The target was a Nudix hydrolase domain-containing protein from Nocardia.

Target sequence: MSTSMYDEVLPRGERDGFGLRVGAIIDRGGEVLLLEVNSTGPIRLTHKLPGATVGPGESVAAALVRGVREETGLTVTGIRHHVGDFDYLSPAGKPVRRLHFAVEVKATGPILLSAHAGYLWVSLDRELRVTPSIRGILTAYKDLAATE

Starting minibinder sequence: MSYSYSYLSDEELKFYLEEDIKLNEKVEKELEKKKGKPEFNKRIYEFVKRMKKSNEEMLKEAEERIKKR

Folding the sequences together gives this model.
Amino acid sequence: MSTSMYDEVLPRGERDGFGLRVGAIIDRGGEVLLLEVNSTGPIRLTHKLPGATVGPGESVAAALVRGVREETGLTVTGIRHHVGDFDYLSPAGKPVRRLHFAVEVKATGPILLSAHAGYLWVSLDRELRVTPSIRGILTAYKDLAATE
Amino acid sequence: MSYSYSYLSDEELKFYLEEDIKLNEKVEKELEKKKGKPEFNKRIYEFVKRMKKSNEEMLKEAEERIKKR
């Protein structure tokens, strides 16, 4: 049965009380795309993976395609694999489960931002200024890529 | 937990944890007001309490590392 492998893996957020979000790892020759978050707090700029909130009735795949398109202008052409997930509270105090996938894109540019301060293509061998949760996802991706 | 904090100073980590604990406490209080009512979500309440406990443990560890320097 393969109608949607992610529909069988994913809990329904409303039934568990968690909202669902997705994040995309886009790899260009060993570099991963990160977006710069606008921040004015005492913590300097933080980076994140492109993504989206999964809407009512929307599949994980559809949310990835839409979110990457909206945030980066890139066109997702496939999902390579699931990387990892984490749970958190949004700034508004809402519980969220965020699911992460390595994806394929038609082309790695041009990047067209709509809501973020900027972007970076970064090597995972460098120090990254990301939250501990995002760093864990990137470490998991790096480990998976090493077995290719 | 040694791997996830190599790029943050202990002072930066402490700041993140203190802010997260403040959020945990705010959400916990809001949920406690709903105990006994239909809108109370026990799973979310227990999740928030676990997060707070974990954050407090990590904060204590970060503070101990700062103190040793």

Nothing was tested at the bench: all structures and all changes in binding described here came from computation.

## Step 1: positions 7 and 44

The binder received tryptophan in place of Tyr7, a loop residue lying against the target's Glu127 and Arg135, and asparagine in place of Ile44, which met the target's Gly17 and Pro95 from the second helix. Predicted binding was far weaker, and the starting design remained the parent sequence. No reliable complex emerged. A polar amide may have suited the Gly17 and Pro95 surface poorly, although the two substitutions could not be judged separately.

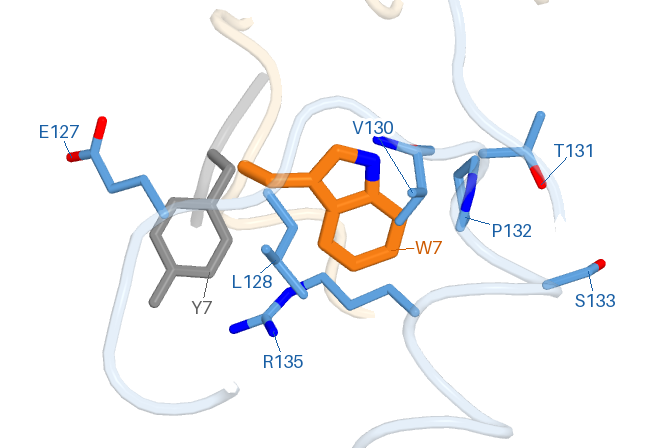
Tryptophan in place of Tyr7, overlaid on the earlier pose near target Glu127, Val130 and Arg135, with the old side chain gray, the new one orange and target residues blue. Each close-up shows one of several predicted models, with close polar atoms joined by dashes; the discussion ignores those that don't recur across predictions.

## Step 2: positions 7 and 8

Next came glutamate in place of Tyr7 and methionine in place of Leu8, a loop neighbor with no consistent target contact. Computed binding was essentially unchanged, and neither was kept. In a shifted pose, Glu7 lay near the target's similarly charged Glu127, Met8 reached target Ile43, and binder Tyr5 found His47, Leu128 and Arg129. The added packing may have offset the repulsion.

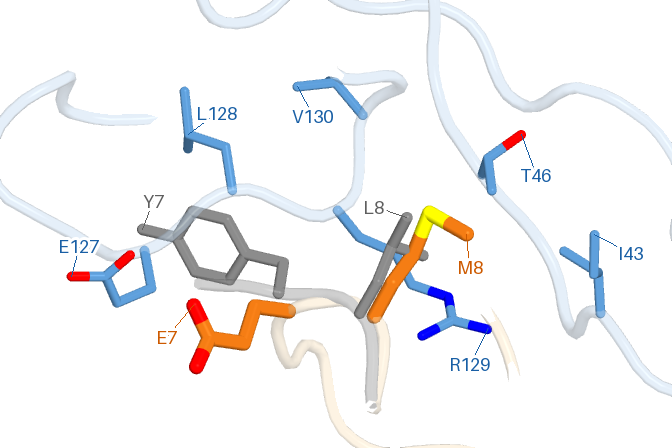
Glutamate in place of Tyr7 and methionine in place of Leu8, with the old binder overlaid on the new pose near target Ile43 and Glu127.

## Step 3: positions 7 and 47

Tryptophan in place of Tyr7 was now paired with tryptophan in place of Phe47, which rested on the target's Phe18, Asp87 and Tyr88 from the second helix. The variant was predicted to bind more tightly and became the parent sequence.

Trp7 lay against target Ile43, Arg129 and Val130 and hydrogen-bonded to the Val130 backbone. Trp47 kept the phenylalanine's partners and extended to Leu89 and Pro95, while binder Val48 lost touch with Leu89. Indole offers a broad nonpolar face and an NH donor, so either substitution could have helped. The result also cast suspicion on Asn44 in step 1.

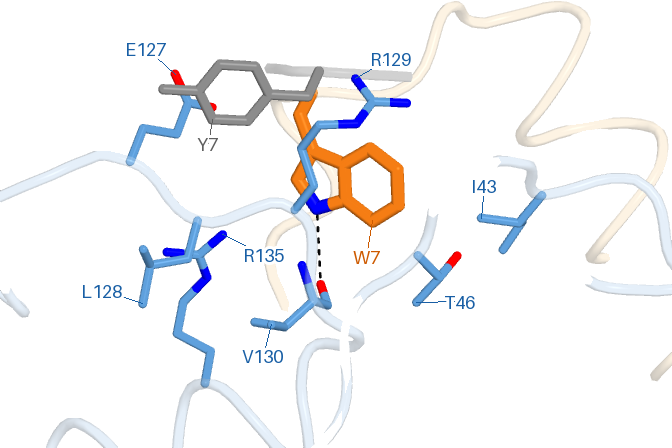
Tryptophan in place of Tyr7, with the old binder overlaid on the new pose near target Ile43, Arg129 and Val130.

## Step 4: positions 3 and 44

This step put glutamine in place of Tyr3, a loop residue on the target's Pro132, and lysine in place of Ile44, now against Gly17, Phe18 and Pro95. By the model, the variant was much less likely to bind; it had no dependable pose and was dropped. A charge on that nonpolar patch was plausibly costly, though the lost aromatic ring may also have mattered.

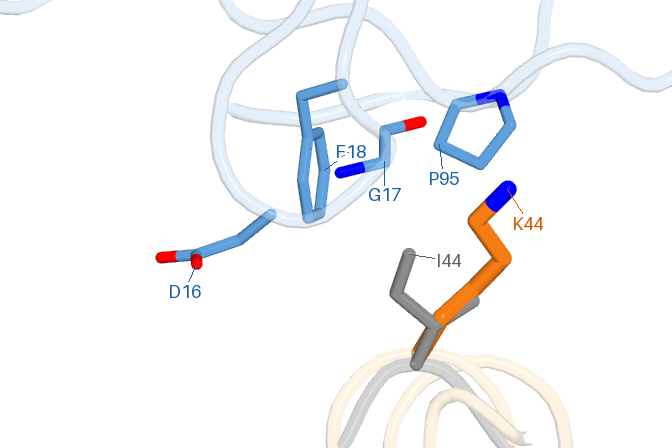
Lysine in place of Ile44, overlaid on the earlier pose near target Gly17, Phe18 and Pro95.

## Step 5: positions 8 and 44

The substitutions were tyrosine in place of Leu8, which by now touched the target's Ile43, and tyrosine in place of Ile44 on the Phe18 patch. Computed binding went down sharply, so the parent sequence stood. The model could not settle on a placement. Either ring might have been too bulky for a space that an aliphatic side chain had filled.

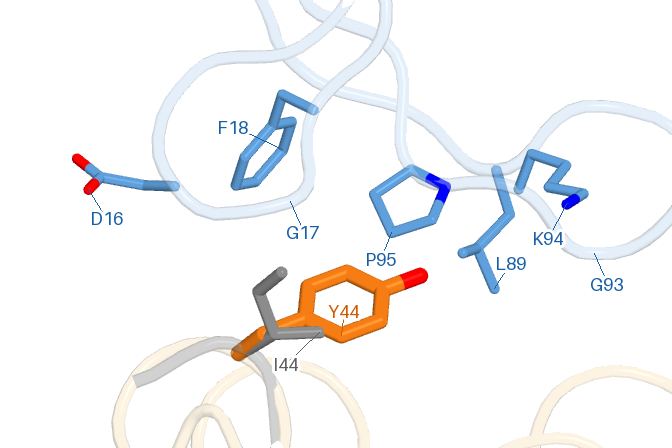
Tyrosine in place of Ile44, overlaid on the earlier pose near target Gly17, Phe18, Leu89 and Pro95.

## Step 6: positions 3 and 4

The binder's opening loop took phenylalanine in place of Tyr3, which lay on target Pro132, and proline in place of Ser4, which only grazed it. Predicted binding stayed about level, and the pair was not adopted. Pro4 settled on Pro132 and Phe3 moved to Arg135. Elsewhere, binder Glu12 formed a salt bridge with target Arg44, and Val48 regained Leu89. The loop apparently exchanged one arrangement for another of similar worth.

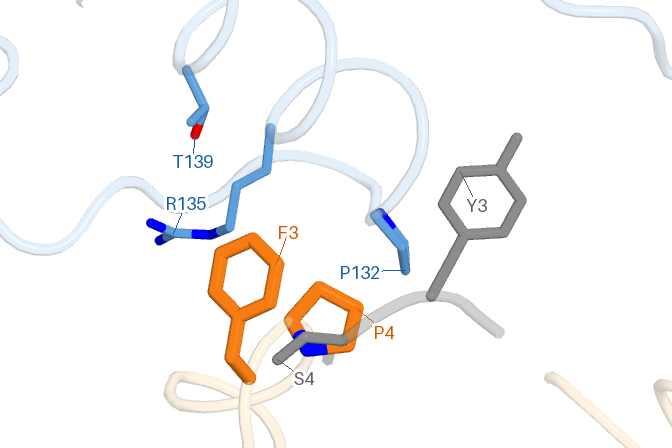
Phenylalanine in place of Tyr3 and proline in place of Ser4, with the old binder overlaid on the new pose near target Pro132 and Arg135.

## Step 7: positions 24 and 44

Tryptophan in place of Asn24, a first-helix residue brushing the target's Leu89, accompanied tryptophan in place of Ile44, beside target Phe18 and Pro95. This design was predicted to bind far more weakly and was discarded. Without a trustworthy structure, crowding at either position was only a guess, but added hydrophobic bulk evidently did not suffice.

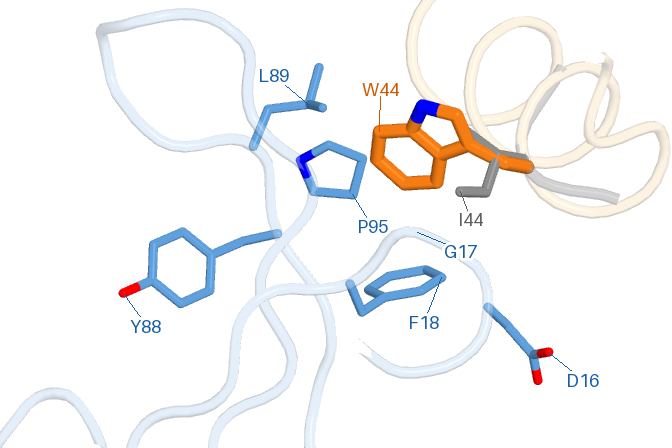
Tryptophan in place of Ile44, overlaid on the earlier pose near target Phe18, Tyr88, Leu89 and Pro95.

## Step 8: positions 5 and 16

The variant carried tryptophan in place of Tyr5, a loop contact with target Pro132, and glycine in place of Tyr16, which covered target Ile43 from the first helix. By the model, it was about as likely to bind as the parent sequence, which was retained.

The pose moved: Trp5 found no lasting partner, Gly16 scarcely reached Ile43, and Tyr3 left Pro132. Trp7 traded Arg129 and its Val130 hydrogen bond for Arg135, while Glu12 formed a salt bridge with target Arg129. These gains may have balanced the losses, and the ring at position 16 seemed dispensable.

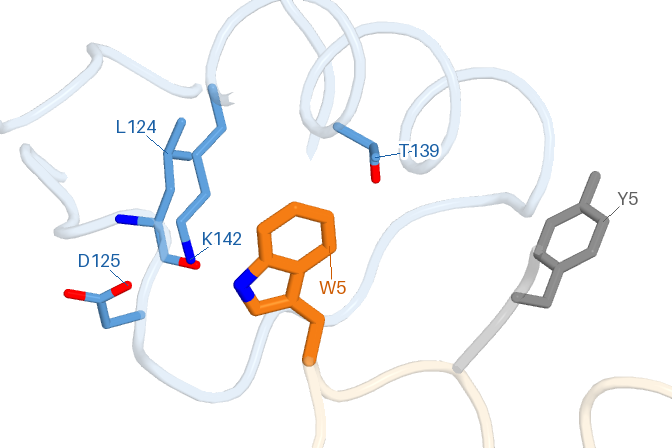
Tryptophan in place of Tyr5, with the old binder overlaid on the new pose near target Leu124, Asp125, Thr139 and Lys142.

## Step 9: positions 16 and 27

The first helix received leucine in place of Tyr16, over target Ile43, and glutamine in place of Val27, against target Gly93. Predicted binding was much weaker, with no credible docked arrangement, and both were set aside. Since position 16 had tolerated even glycine, Gln27 was the likelier cause. Glycine leaves the target's backbone exposed to close approach, which may suit compact valine better than a long polar side chain.

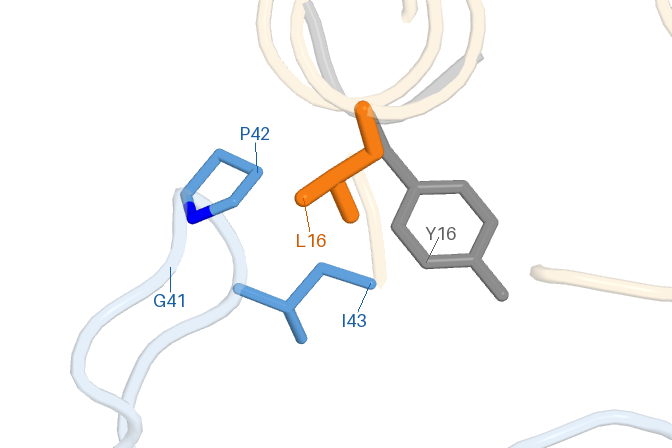
Leucine in place of Tyr16, overlaid on the earlier pose near target Gly41, Pro42 and Ile43.

## Step 10: positions 27 and 44

Glutamate in place of Val27, at the target's Gly93, was combined with asparagine in place of Ile44, at Gly17, Phe18 and Pro95. Computed binding fell steeply, leaving the parent sequence unchanged. No pose could be trusted. Both substitutions made a nonpolar contact polar, and either could have imposed a cost for shedding water.

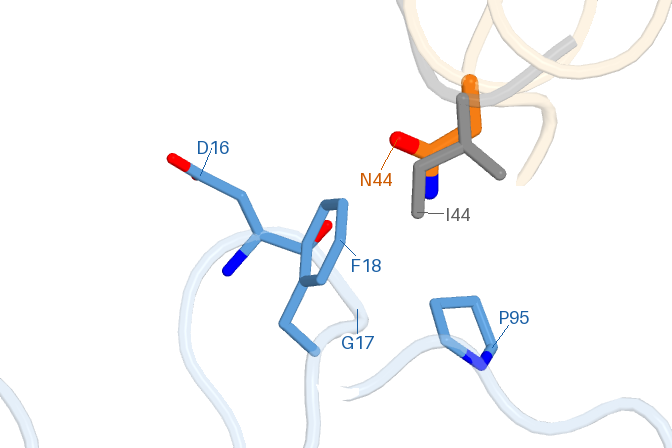
Asparagine in place of Ile44, overlaid on the earlier pose near target Gly17, Phe18 and Pro95.

## Step 11: positions 23 and 24

The first helix took arginine in place of Leu23, which sat on the target's Leu89 and Gly93, and arginine in place of Asn24, at the fringe of Leu89. The variant was less likely to bind, by the model, and was not kept. Its placement was uncertain, but adjacent positive charges probably matched this uncharged stretch of target strand poorly.

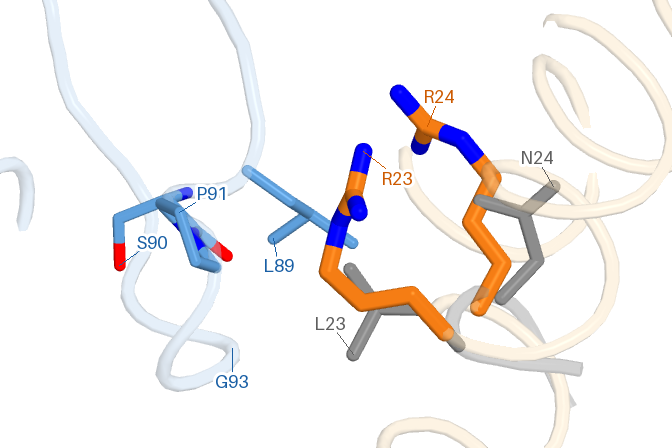
Arginine in place of both Leu23 and Asn24, near target Leu89, Ser90, Pro91 and Gly93.

## Step 12: positions 12 and 44

Lysine in place of Glu12, a first-helix residue in slight contact with target Pro42, came with lysine in place of Ile44 on the Phe18 patch. Predicted binding was far weaker; no convincing complex formed, and the parent sequence stayed. Lys44 had now fared badly with two different partners, though Lys12 might also have been repelled by the target's Arg44 or Arg129.

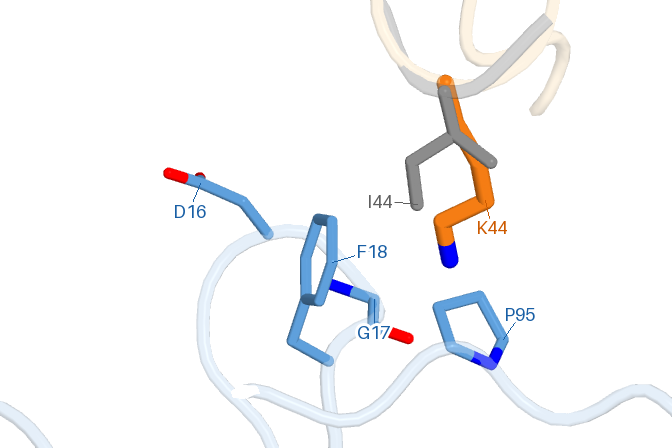
Lysine in place of Ile44, overlaid on the earlier pose near target Asp16, Gly17, Phe18 and Pro95.

## Step 13: positions 3 and 12

This step introduced tryptophan in place of Tyr3, on target Pro132, and aspartate in place of Glu12, at the edge of target Pro42. The design was predicted to bind much more weakly and was abandoned. It had no well-defined pose, and the old contacts did not explain so large an effect from substitutions that preserved aromaticity and charge.

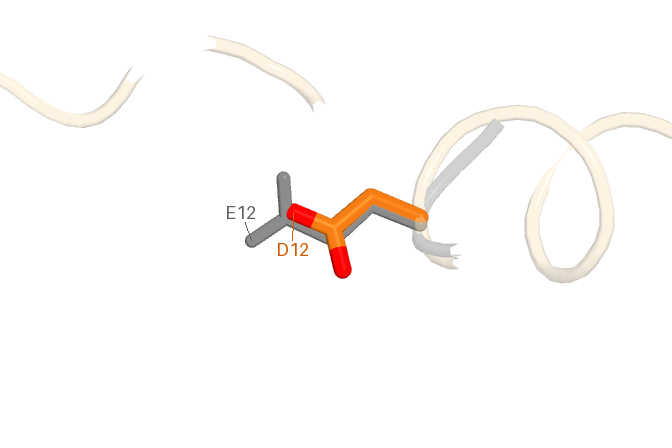
Aspartate in place of Glu12, overlaid on the earlier pose, with no target residue near enough to be drawn.

## Step 14: positions 24 and 43

The binder received glutamine in place of Asn24, which skimmed target Leu89, and lysine in place of Arg43, a second-helix residue that formed a salt bridge with target Asp16 but also lay near Arg97. Computed binding went up, and both entered the parent sequence.

Lys43 kept the salt bridge and rested against Asp16 without the close approach to Arg97. Gln24 remained marginal, while Trp7 added target Glu127. Relief of repulsion was a plausible reason, though glutamine's greater helix propensity could also have contributed.

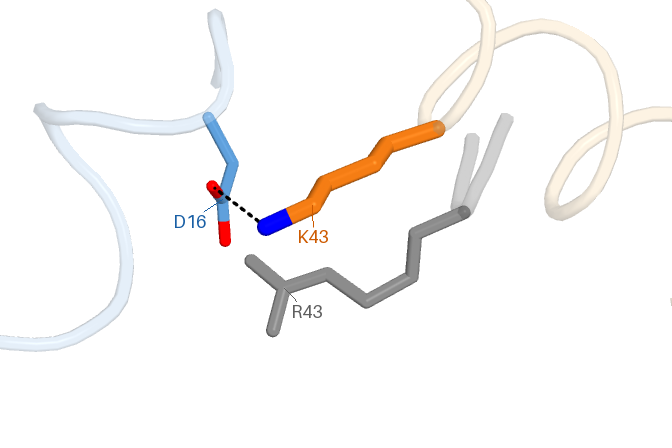
Lysine in place of the binder's Arg43, beside target Asp16.

## Step 15: positions 12 and 41

Methionine in place of Glu12, now in a salt bridge with target Arg44, was tried with tyrosine in place of Asn41, a loop residue hydrogen-bonded to the target's Asp16 backbone. By the model, binding became much less likely, and the pair was rejected. No firm pose remained to inspect. Methionine could not supply the charge, and tyrosine probably could not reproduce the short amide's geometry.

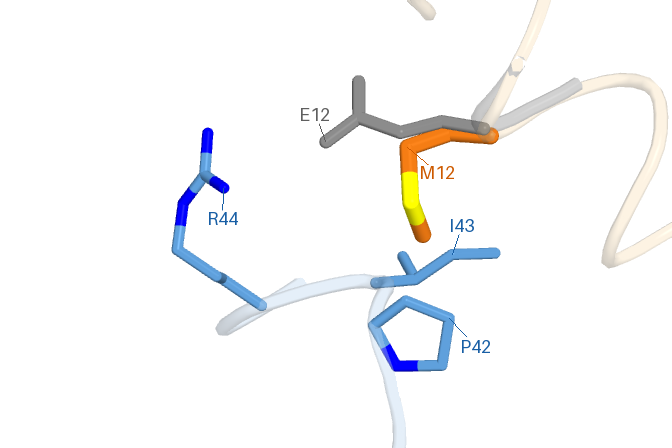
Methionine in place of Glu12, overlaid on the earlier pose near target Pro42, Ile43 and Arg44.

## Step 16: positions 7 and 24

The substitutions were leucine in place of Trp7 and glutamate in place of Gln24. The tryptophan lay among target Ile43, Thr46, Glu127, Arg129 and Val130, whereas the glutamine only brushed Leu89. Predicted binding was far weaker, the pose was unresolved, and the parent sequence held. Losing the indole's surface and its bond to Val130 may have mattered, but position 7 had accepted glutamate in an earlier background, so the new charge near Leu89 was also suspect.

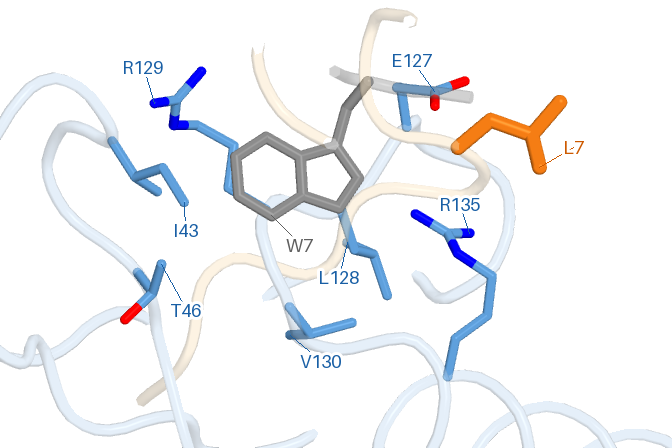
Leucine in place of Trp7, overlaid on the earlier pose near target Ile43, Thr46, Arg129 and Val130.

## Step 17: positions 16 and 33

The first helix took lysine in place of Tyr16, on target Ile43, and serine in place of Lys33, which had no regular partner on the target. The variant was predicted to bind more tightly and became the parent sequence. Lys16 still lay against Ile43, presumably through its methylene groups, Ser33 stayed clear of the target, and Trp7 lost its packing against Glu127. These contacts did not account for the gain.

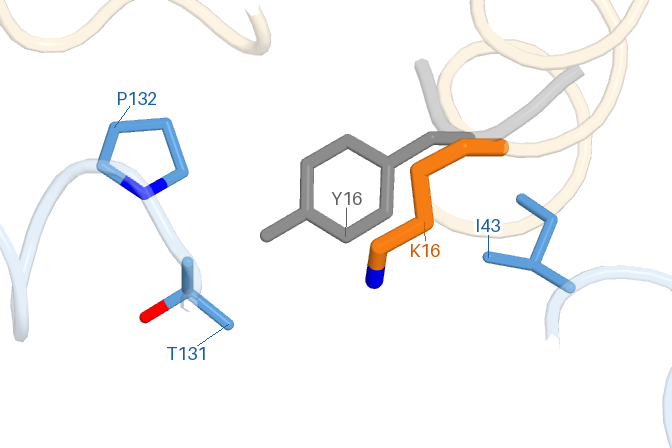
Lysine in place of Tyr16, near target Ile43, Thr131 and Pro132.

## The resulting design

The best design came from step 17 and carried Trp7, Lys16, Gln24, Ser33, Lys43 and Trp47. Its predicted binding was far stronger than that of the starting design, and its interface was modelled with confidence.

Final sequence: MSYSYSWLSDEELKFKLEEDIKLQEKVEKELESKKGKPEFNKKIYEWVKRMKKSNEEMLKEAEERIKKR

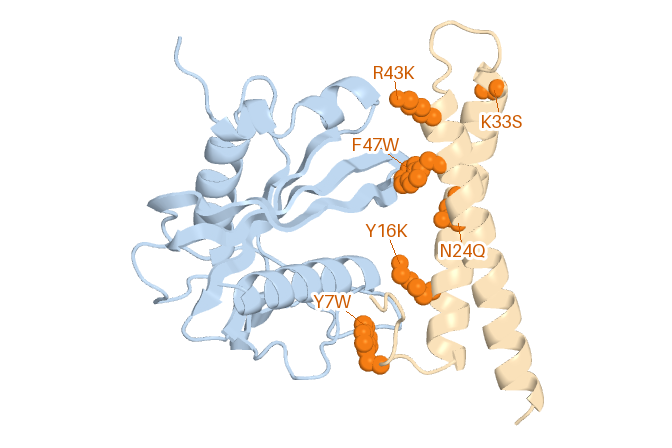
The final complex, with the target pale blue, the binder pale orange and side chains differing from the start shown as orange spheres.

## What the target asked of a binder

The predictions favored tryptophan at binder positions 7 and 47, gained as a pair. Trp7 joined the target's Ile43 loop to the backbone around Val130, while Trp47 spanned Phe18, Asp87 to Leu89, and Pro95. They also favored aliphatic side chains nearby: Ile44 on the target's Gly17, Phe18 and Pro95, and Leu23 and Val27 on Leu89 and Gly93.

At the margins, the preferred design kept tyrosines 3 and 5 on target Pro132, Glu12 by Ile43 and Asn41 bonded to the Asp16 backbone. Position 16 needed no ring. Lysine was favored at position 43 together with Gln24, although its salt bridge was not evident in the final model.

The predictions argued against polar or charged residues at positions 23, 27 and 44, and against large rings at 44. Every replacement of Ile44 accompanied a large fall in computed binding. Each came with a second substitution, so this warning rested on repetition and not on an isolated test.